The target is a FlgN family protein from Kyrpidia, or possibly one domain of it. The site is an extended, mostly helical surface with a short loop, mixing hydrophobic and polar side chains.

Target sequence: MSLDKEGLLAVLHTQQGLLKRMSDLGEDILRAAGEEDAVQRVMTLSDTRKEVFEQLREVMSPEDLRLAALLDHPDPEIRDAAGQVKDQFEAVMEQDRRLQQTFVNLLGKVGDTLLGLQQSLKVEKTYRQGGGTPDGVFFDRRR

Starting design, a 63-residue minibinder with three helices: MKYYKEVYELLKENLGDEYTEEELKEIAEEIAEDLIKDEDYLLDSIEFGYSKGVIKFFKEYLN

Backbone model:
């Protein structure tokens, strides 16, 4: 069933809203990546952003290039709204490239955890042999 | 289980005289599971951007 003009604009405005949520969440992820316990917070934000993306996919059909047709639509109001969706999607794609680098950097930090564990265990062993009792420094990180 | 052996050996070498074998295995498993979970999530998130998700969908959506 074909949508009339108001139906098409409603869909395009929904897409714009979802893309804005994705963009806002993406910036939150980039900001959180510099914080203590960054991986946990990034995972939470990224789960939310993926859910918004799935909502966006439900509103956009990849089998029928409706955005391409709407960009050439005879009505200028529809063309303008479709153009805004296109520009927002391109911005989200560029943001995704920045997020890729962020995830790669965080992946390196996961690998570095074994070095941190090794160092913490060496410090703890030294205190025990010197008569001190180290606090449970590393193990509290994950509880 | 990835990481488990390396973590267990580090724990045993440094804390083996203070914890039971069962305690060392349990701690090593928890640490290794957390590392695997974080690693898998980050790898999936990287793949999501290029091959499963946003960039792939956009290319299909626009031609």
């Amino acid at each position: 069933m074909s949508l009339d003009k108001e139906g098409l604009l409603a869909v395009l405005h929904t897409q714009q809203g979802l893309l804005k949520r994705m963009s806002d969440l993406g910036e939150d992820i980039l900001r959180a990546a510099g914080e203590e316990d960054a991986v946990q917070r990034v995972m939470t934000l990224s789960d939310t952003r993926k859910e918004v993306f799935e909502q966006l996919r439900e509103v956009m059909s990849p089998e029928d290039l409706r955005l391409a047709a709407l960009l050439d639509h005879p009505d200028p109001e529809i063309r303008d709204a479709a153009g805004q969706v296109k520009d927002q999607f391109e911005a989200v794609m560029e943001q995704d490239r920045r997020l890729q680098q962020t995830f790669v950097n965080l992946l390196g930090k996961v690998g570095d955890t074994l070095l941190g564990l090794q160092q913490s265990l060496k410090v703890e062993k030294t205190y025990r042999q010197g008569g001190g009792t180290p606090d449970g420094v590393f193990f509290d990180r994950r509880r | 289980m990835k990481y488990y052996k390396e973590v267990y050996e580090l724990l045993k070498e440094n804390l083996g005289d203070e914890y039971t074998e069962e305690e060392l295995k349990e701690i090593a498993e928890e640490i290794a599971e957390d590392l695997i979970k974080d690693e898998d999530y980050l790898l999936d998130s990287i793949e999501f951007g290029y091959s499963k998700g946003v960039i792939k969908f956009f290319k299909e959506y626009l031609n």

All structures and binding effects here are computed and would need experiments to confirm them. Each candidate is made by editing the best design so far, initially the starting design.

Candidate Y3P is a large predicted regression from the best design so far. The binder's Y3 lies in the loop before helix 1, against target L114. With proline, the model cannot place the binder reliably. Losing the broad ring or restricting the backbone could each be responsible.

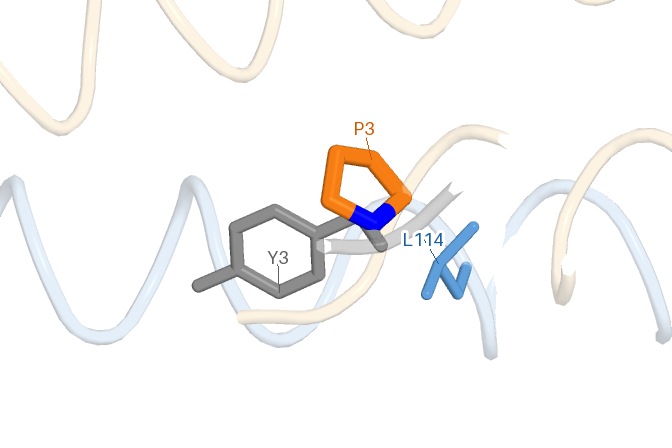
Y3P beside target L114, with the old side chain gray, the new one orange and target residues blue. Dashes in these pictures mark polar contacts in a single prediction; the text goes by what most predictions agree on, which may be fewer bonds.

The candidate with E13L, G49D and L62G is predicted to bind worse than the best design so far. Originally, binder E13 in helix 1 grazes target K125, G49 in helix 2 grazes target D96 and Q100, and L62 in helix 3 meets target L67. The edited complex is uncertain. An aspartate near D96 might be repelled, and glycine removes a hydrophobic contact, but the effects cannot be separated.

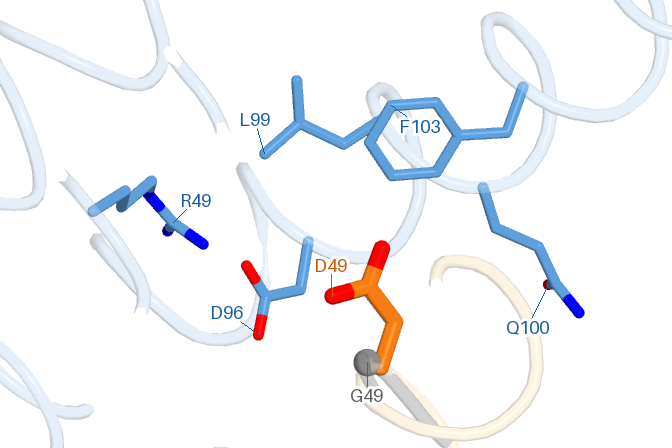
G49D with target R49, D96, L99, Q100 and F103.

I46P seems to hurt predicted binding badly. In helix 2, binder I46 rests against target F103 and V104, and its backbone hydrogen-bonds to target Q100. No dependable binding mode emerges with proline, which lacks an amide hydrogen and probably distorts this helix.

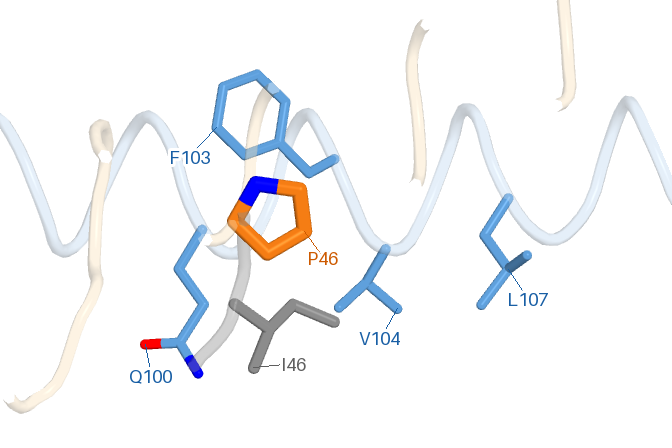
I46P with target Q100, F103, V104 and L107.

Within the binder, Y41A leaves predicted affinity about unchanged and is not kept. The helix 2 tyrosine lies along target M43, S46 and D47, hydrogen-bonding to each. Alanine touches only M43, while binder L42 gains a contact with M43 and binder S45 a hydrogen bond to target S46. These may compensate, or the tyrosine's bonds may be worth little more than the bonds to water they replace.

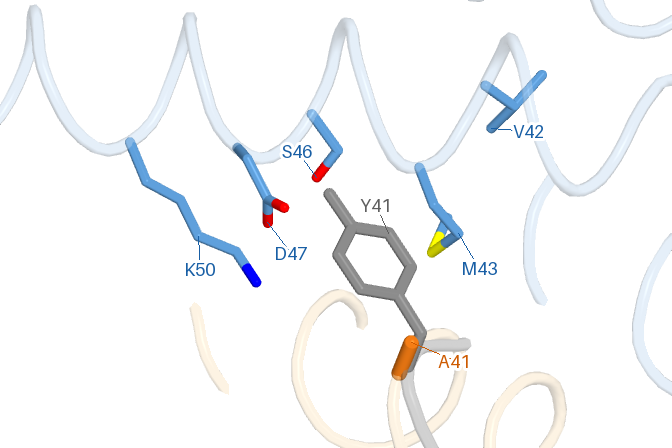
Y41A with target M43, S46, D47 and K50.

If you make I31Y, E39Y and L62V together, predicted binding falls sharply. Beforehand, binder I31 and E39, both in helix 2, touch target F139 and L107 respectively, and L62 touches target L67. The new tyrosines add bulk and valine shortens the reach, but the resulting complex is too uncertain to show which matters.

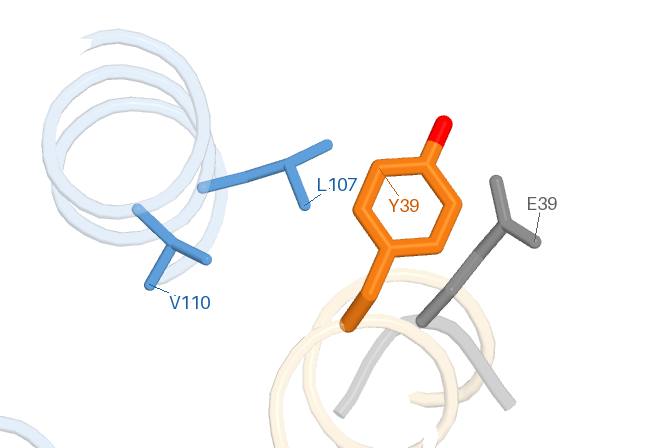
E39Y with target L107 and V110.

With E39Y, Y41K and V54K in place, predicted binding is much weaker than for the best design so far, and the binder's position is unresolved. Besides replacing the contacts of binder E39 and Y41, this puts a charge in helix 3 where V54 meets target F53 and D96. Lysine beside an aromatic ring may be costly, though E39Y, shared with the previous candidate, is also suspect.

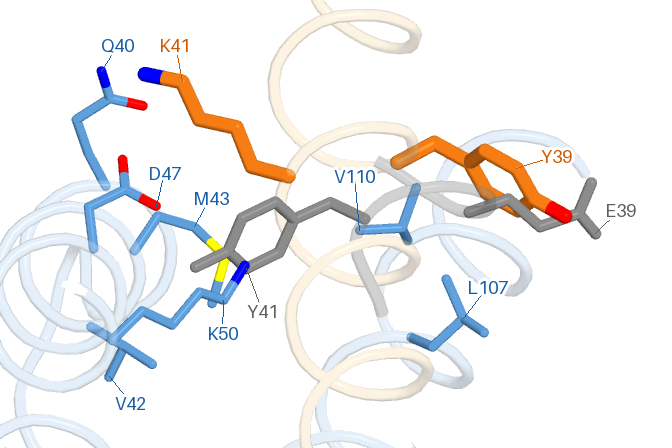
Y41K and E39Y with target M43, D47, K50, L107 and V110.

Candidate Y3A is a predicted regression from the best design so far. Again there is no trustworthy placement. Alanine lacks proline's backbone restriction, so the two results together suggest that the binder's ring against target L114 matters in itself.

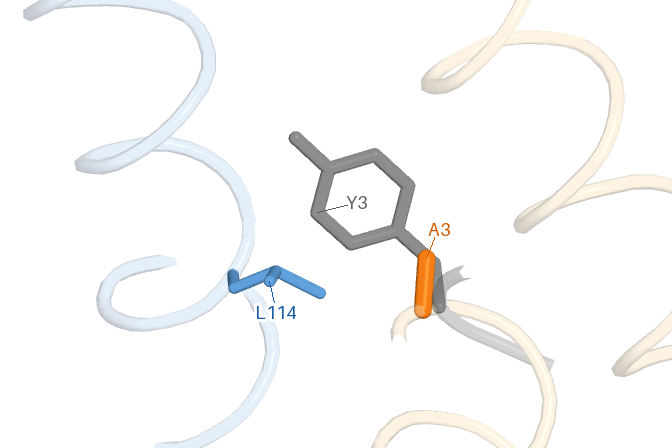
Y3A beside target L114.

Against this target, L42Y is predicted to bind about as well as the best design so far, and is not kept. Binder L42 in helix 2 sits against target F103, L106 and L107. Tyrosine keeps these and adds target M43 and V110. Elsewhere, binder Y50 gains a hydrogen bond to target Q100, while binder D38 and L62 lose contacts. The patch apparently has room for a ring without rewarding it.

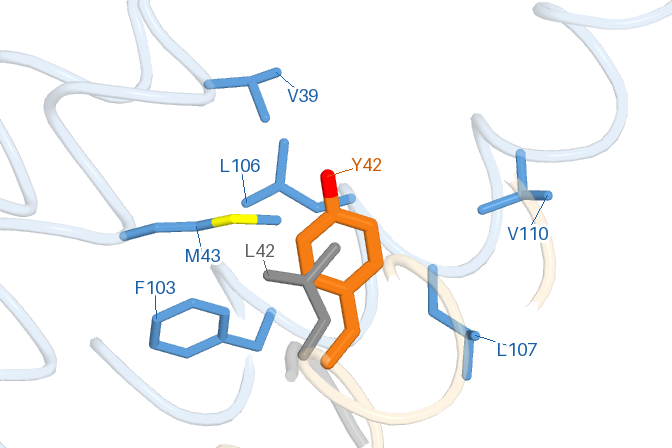
L42Y with target M43, F103, L106, L107 and V110.

E39V appears very damaging to predicted binding. Binder E39 lies against target L107, so a hydrophobic replacement might look suitable, yet the model finds no convincing complex. Valine is a poorer helix former, and both it and the earlier tyrosine remove a charge. The contacts alone do not explain the loss.

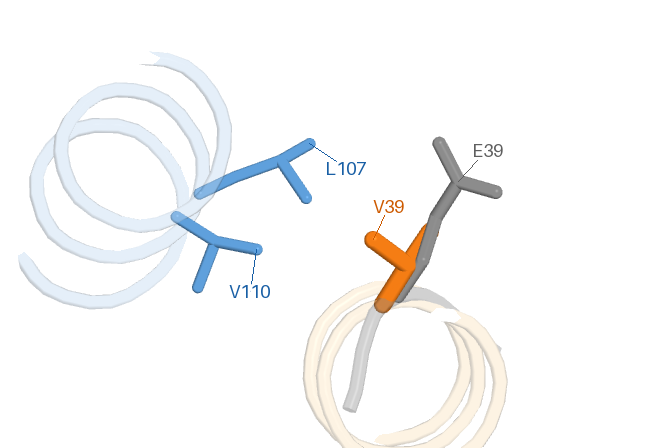
E39V with target L107 and V110.

Together, L15M, I31S and Y41S decrease the binder's predicted affinity. In helix 1, methionine keeps leucine's contact with target L121. Binder S31 touches target F138 instead of F139, and binder S41 retains only target M43. Since alanine is tolerated at 41, the lost hydrophobic bulk at 31 is a plausible cause, though it is not tested alone.

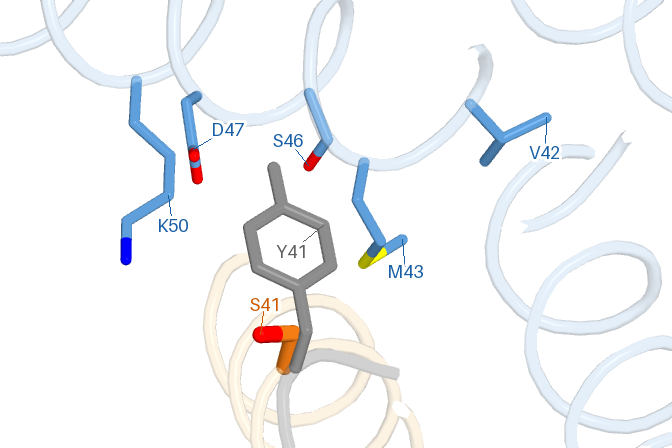
Y41S with target M43, S46, D47 and K50.

If you make L15D, L43Y and L62Q, predicted binding goes down. Binder D15 only brushes target L121, Y43 in helix 2 keeps leucine's contact with target L107, and Q62 gives up target L67 for faint contacts with A68 and K86. Binder V54 gains hydrophobic neighbors, but replacing leucines with polar side chains at both ends of the interface probably costs more.

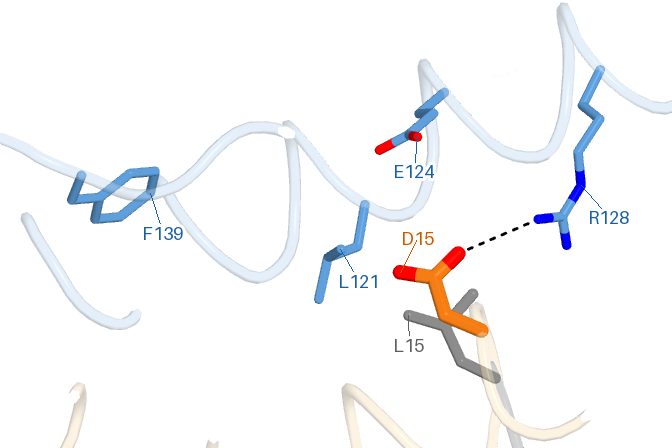
L15D with target L121, E124, R128 and F139.

With F57L in place, predicted binding is stronger than for the best design so far, and the edit is carried forward. In helix 3, leucine keeps phenylalanine's contacts with target F53, R57, M60 and F89 and adds target L56. Binder Y61 also gains a contact with target Q15 and a backbone hydrogen bond with target L67. The smaller side chain may let the helix settle more closely.

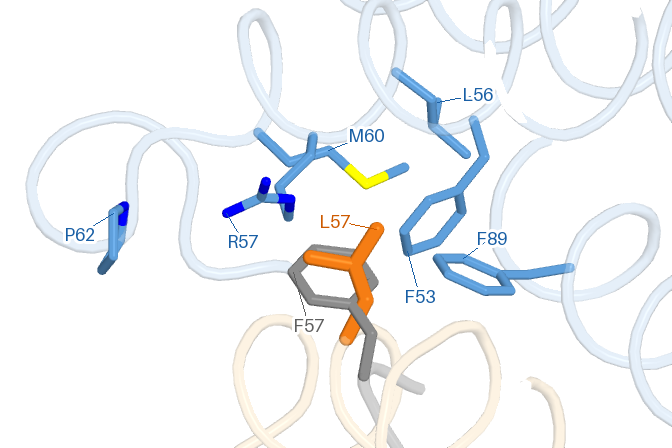
F57L with target F53, L56, R57, M60 and F89.

Candidate F58K is a predicted step down from the best design so far. In helix 3, lysine still touches target F89 and M93, as phenylalanine does, but binder Y61 loses target Q15. A flexible, charged chain probably covers this hydrophobic patch less well than a ring.

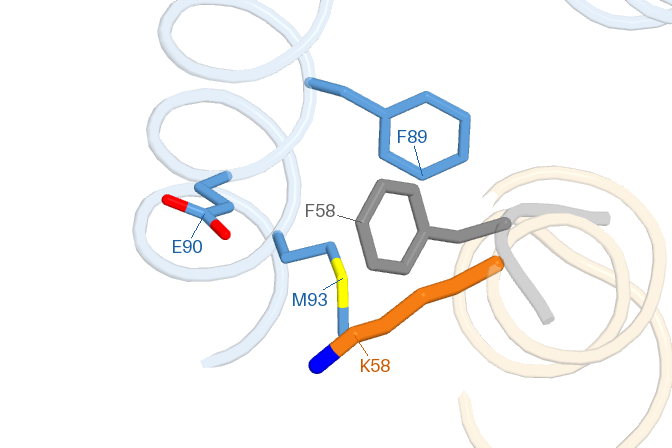
F58K with target F89, E90 and M93.

L10I is predicted to bind the target about as well as the best design so far, and is not kept here. In helix 1, leucine touches target Q118, while isoleucine also reaches target L114 and L117. The wider contact brings no clear benefit.

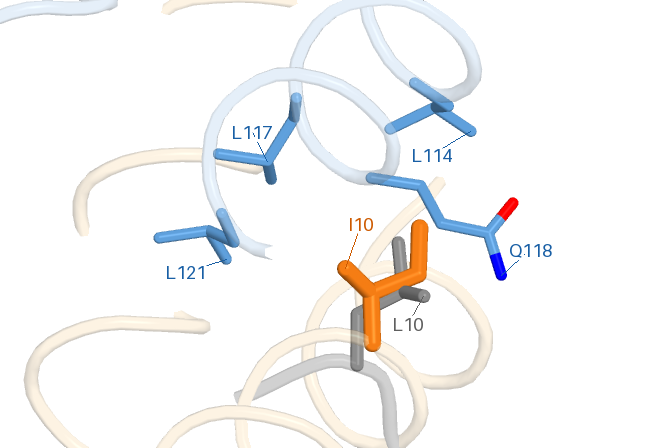
L10I with target L114, L117, Q118 and L121.

L42I seems to hurt predicted binding. Isoleucine meets the same target F103, L106 and L107, but binder Y41 loses its hydrogen bond to the backbone of target D47. That bond looks dispensable given Y41A. A likelier cause is isoleucine's branching next to the backbone, which neither leucine nor the tolerated tyrosine has.

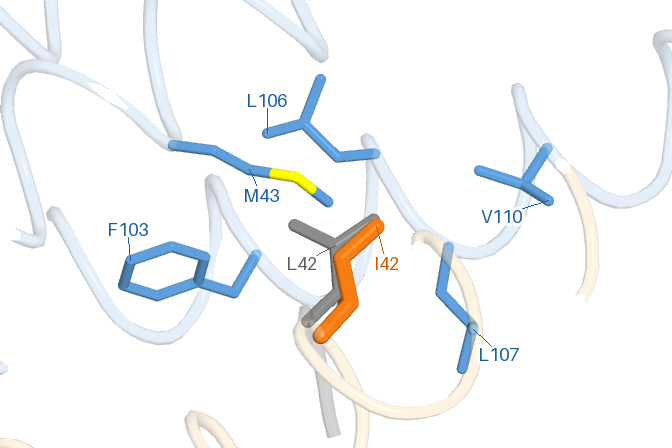
L42I with target M43, F103, L106, L107 and V110.

Within the binder, G49F increases predicted affinity and is carried forward. Where glycine hardly reaches the target, phenylalanine lies against target D96, L99, Q100 and F103. The ring probably fills vacant space with nonpolar surface, which the earlier aspartate could not supply. The gain comes despite the loss of binder I46's backbone hydrogen bond to Q100.

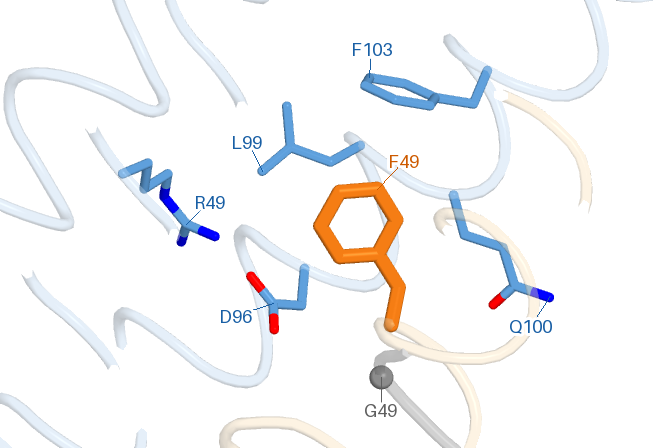
G49F with target R49, D96, L99, Q100 and F103.

If you make V7A, L10I and L62F together, predicted binding goes up, and all three are carried forward. In helix 1, alanine gives up valine's contact with target L117, which binder I10 now reaches along with L114. Binder F62 keeps target L67 and A68, adds L71 and K86, and forms a backbone hydrogen bond with A68. Elsewhere, binder L11 loses target L121 and binder L35 gains target L114. The larger ring is an appealing explanation, since L10I alone is neutral, but neither V7A nor L62F is isolated.

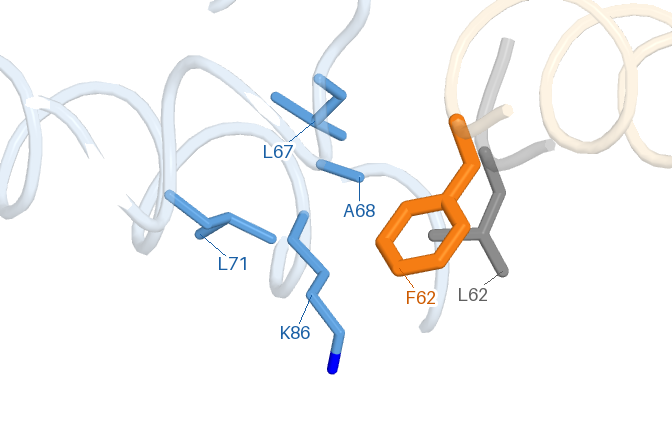
L62F with target L67, A68, L71 and K86.

With Y61Q in place, predicted binding is about the same as for the best design so far, so tyrosine stays. Glutamine in helix 3 loses target Q15 and F89 but keeps M60 and L67, and hydrogen-bonds to the backbones of target L67 and A68. These polar contacts may offset the missing ring.

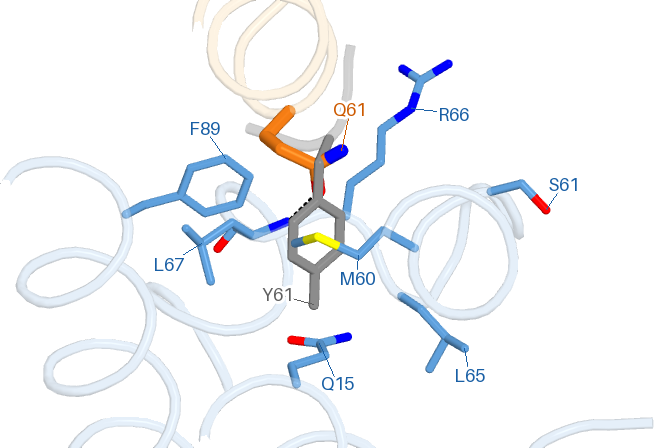
Y61Q with target Q15, M60, L67 and F89.

Candidate N14I brings no clear predicted change from the best design so far and is not kept. In helix 1, asparagine touches target L121. Isoleucine adds target Q118, K122 and K125, and binder D17 gains a salt bridge with K125, while binder I10 loses target L117. Contacts along this polar, probably exposed edge seem to add little.

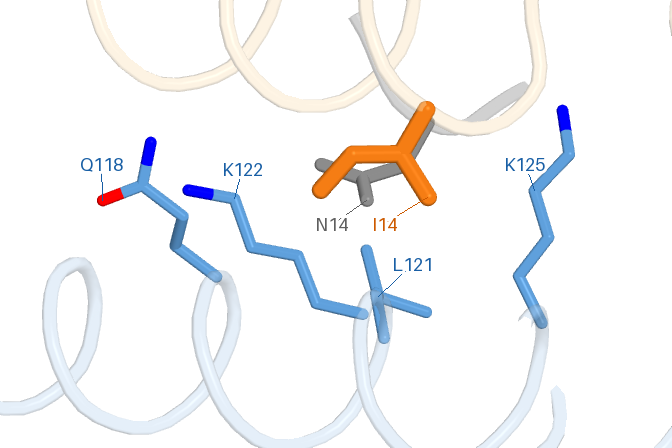
N14I with target Q118, L121, K122 and K125.

The best design overall carries V7A, L10I, G49F, F57L and L62F. It is predicted to bind far better than the starting design, with a confidently modelled interface.

Final sequence: MKYYKEAYEILKENLGDEYTEEELKEIAEEIAEDLIKDEDYLLDSIEFFYSKGVIKLFKEYFN

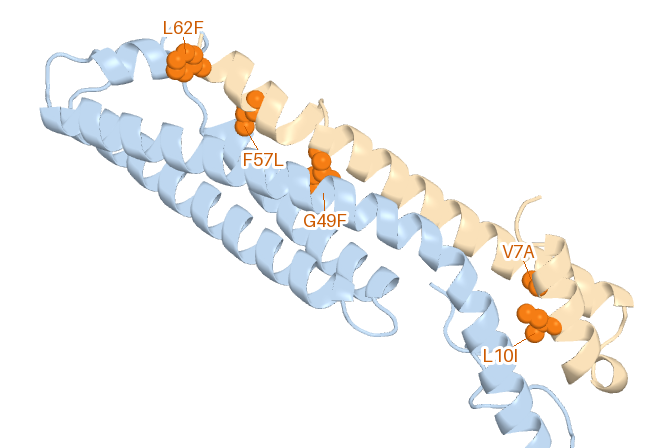
The final complex, with the target pale blue, the binder pale orange and side chains that differ from the start as orange spheres.

For this target, the predictions favor well-fitted hydrophobic side chains along the helical surface. In binder helix 2, they favor leucine or tyrosine at 42, isoleucine at 46 and phenylalanine at 49, around target F103. In helix 3, they favor leucine at 57 near target F53 and L56, and phenylalanine at 58 against target F89 and M93. Phenylalanine at 62, by target L67 and L71, is supported only in combination. Binder Y3 and E39 are best retained, while positions 10, 14, 41 and 61 tolerate the replacements tried singly.

The predictions argue against proline at binder positions 3 and 46, alanine at 3, valine at 39, isoleucine at 42 and lysine at 58. Less directly, they discourage polar or charged side chains at 15, 31, 49, 54 and 62. Extra contacts alone do not reliably improve predicted binding, and the shape of a side chain appears to matter as much as its size.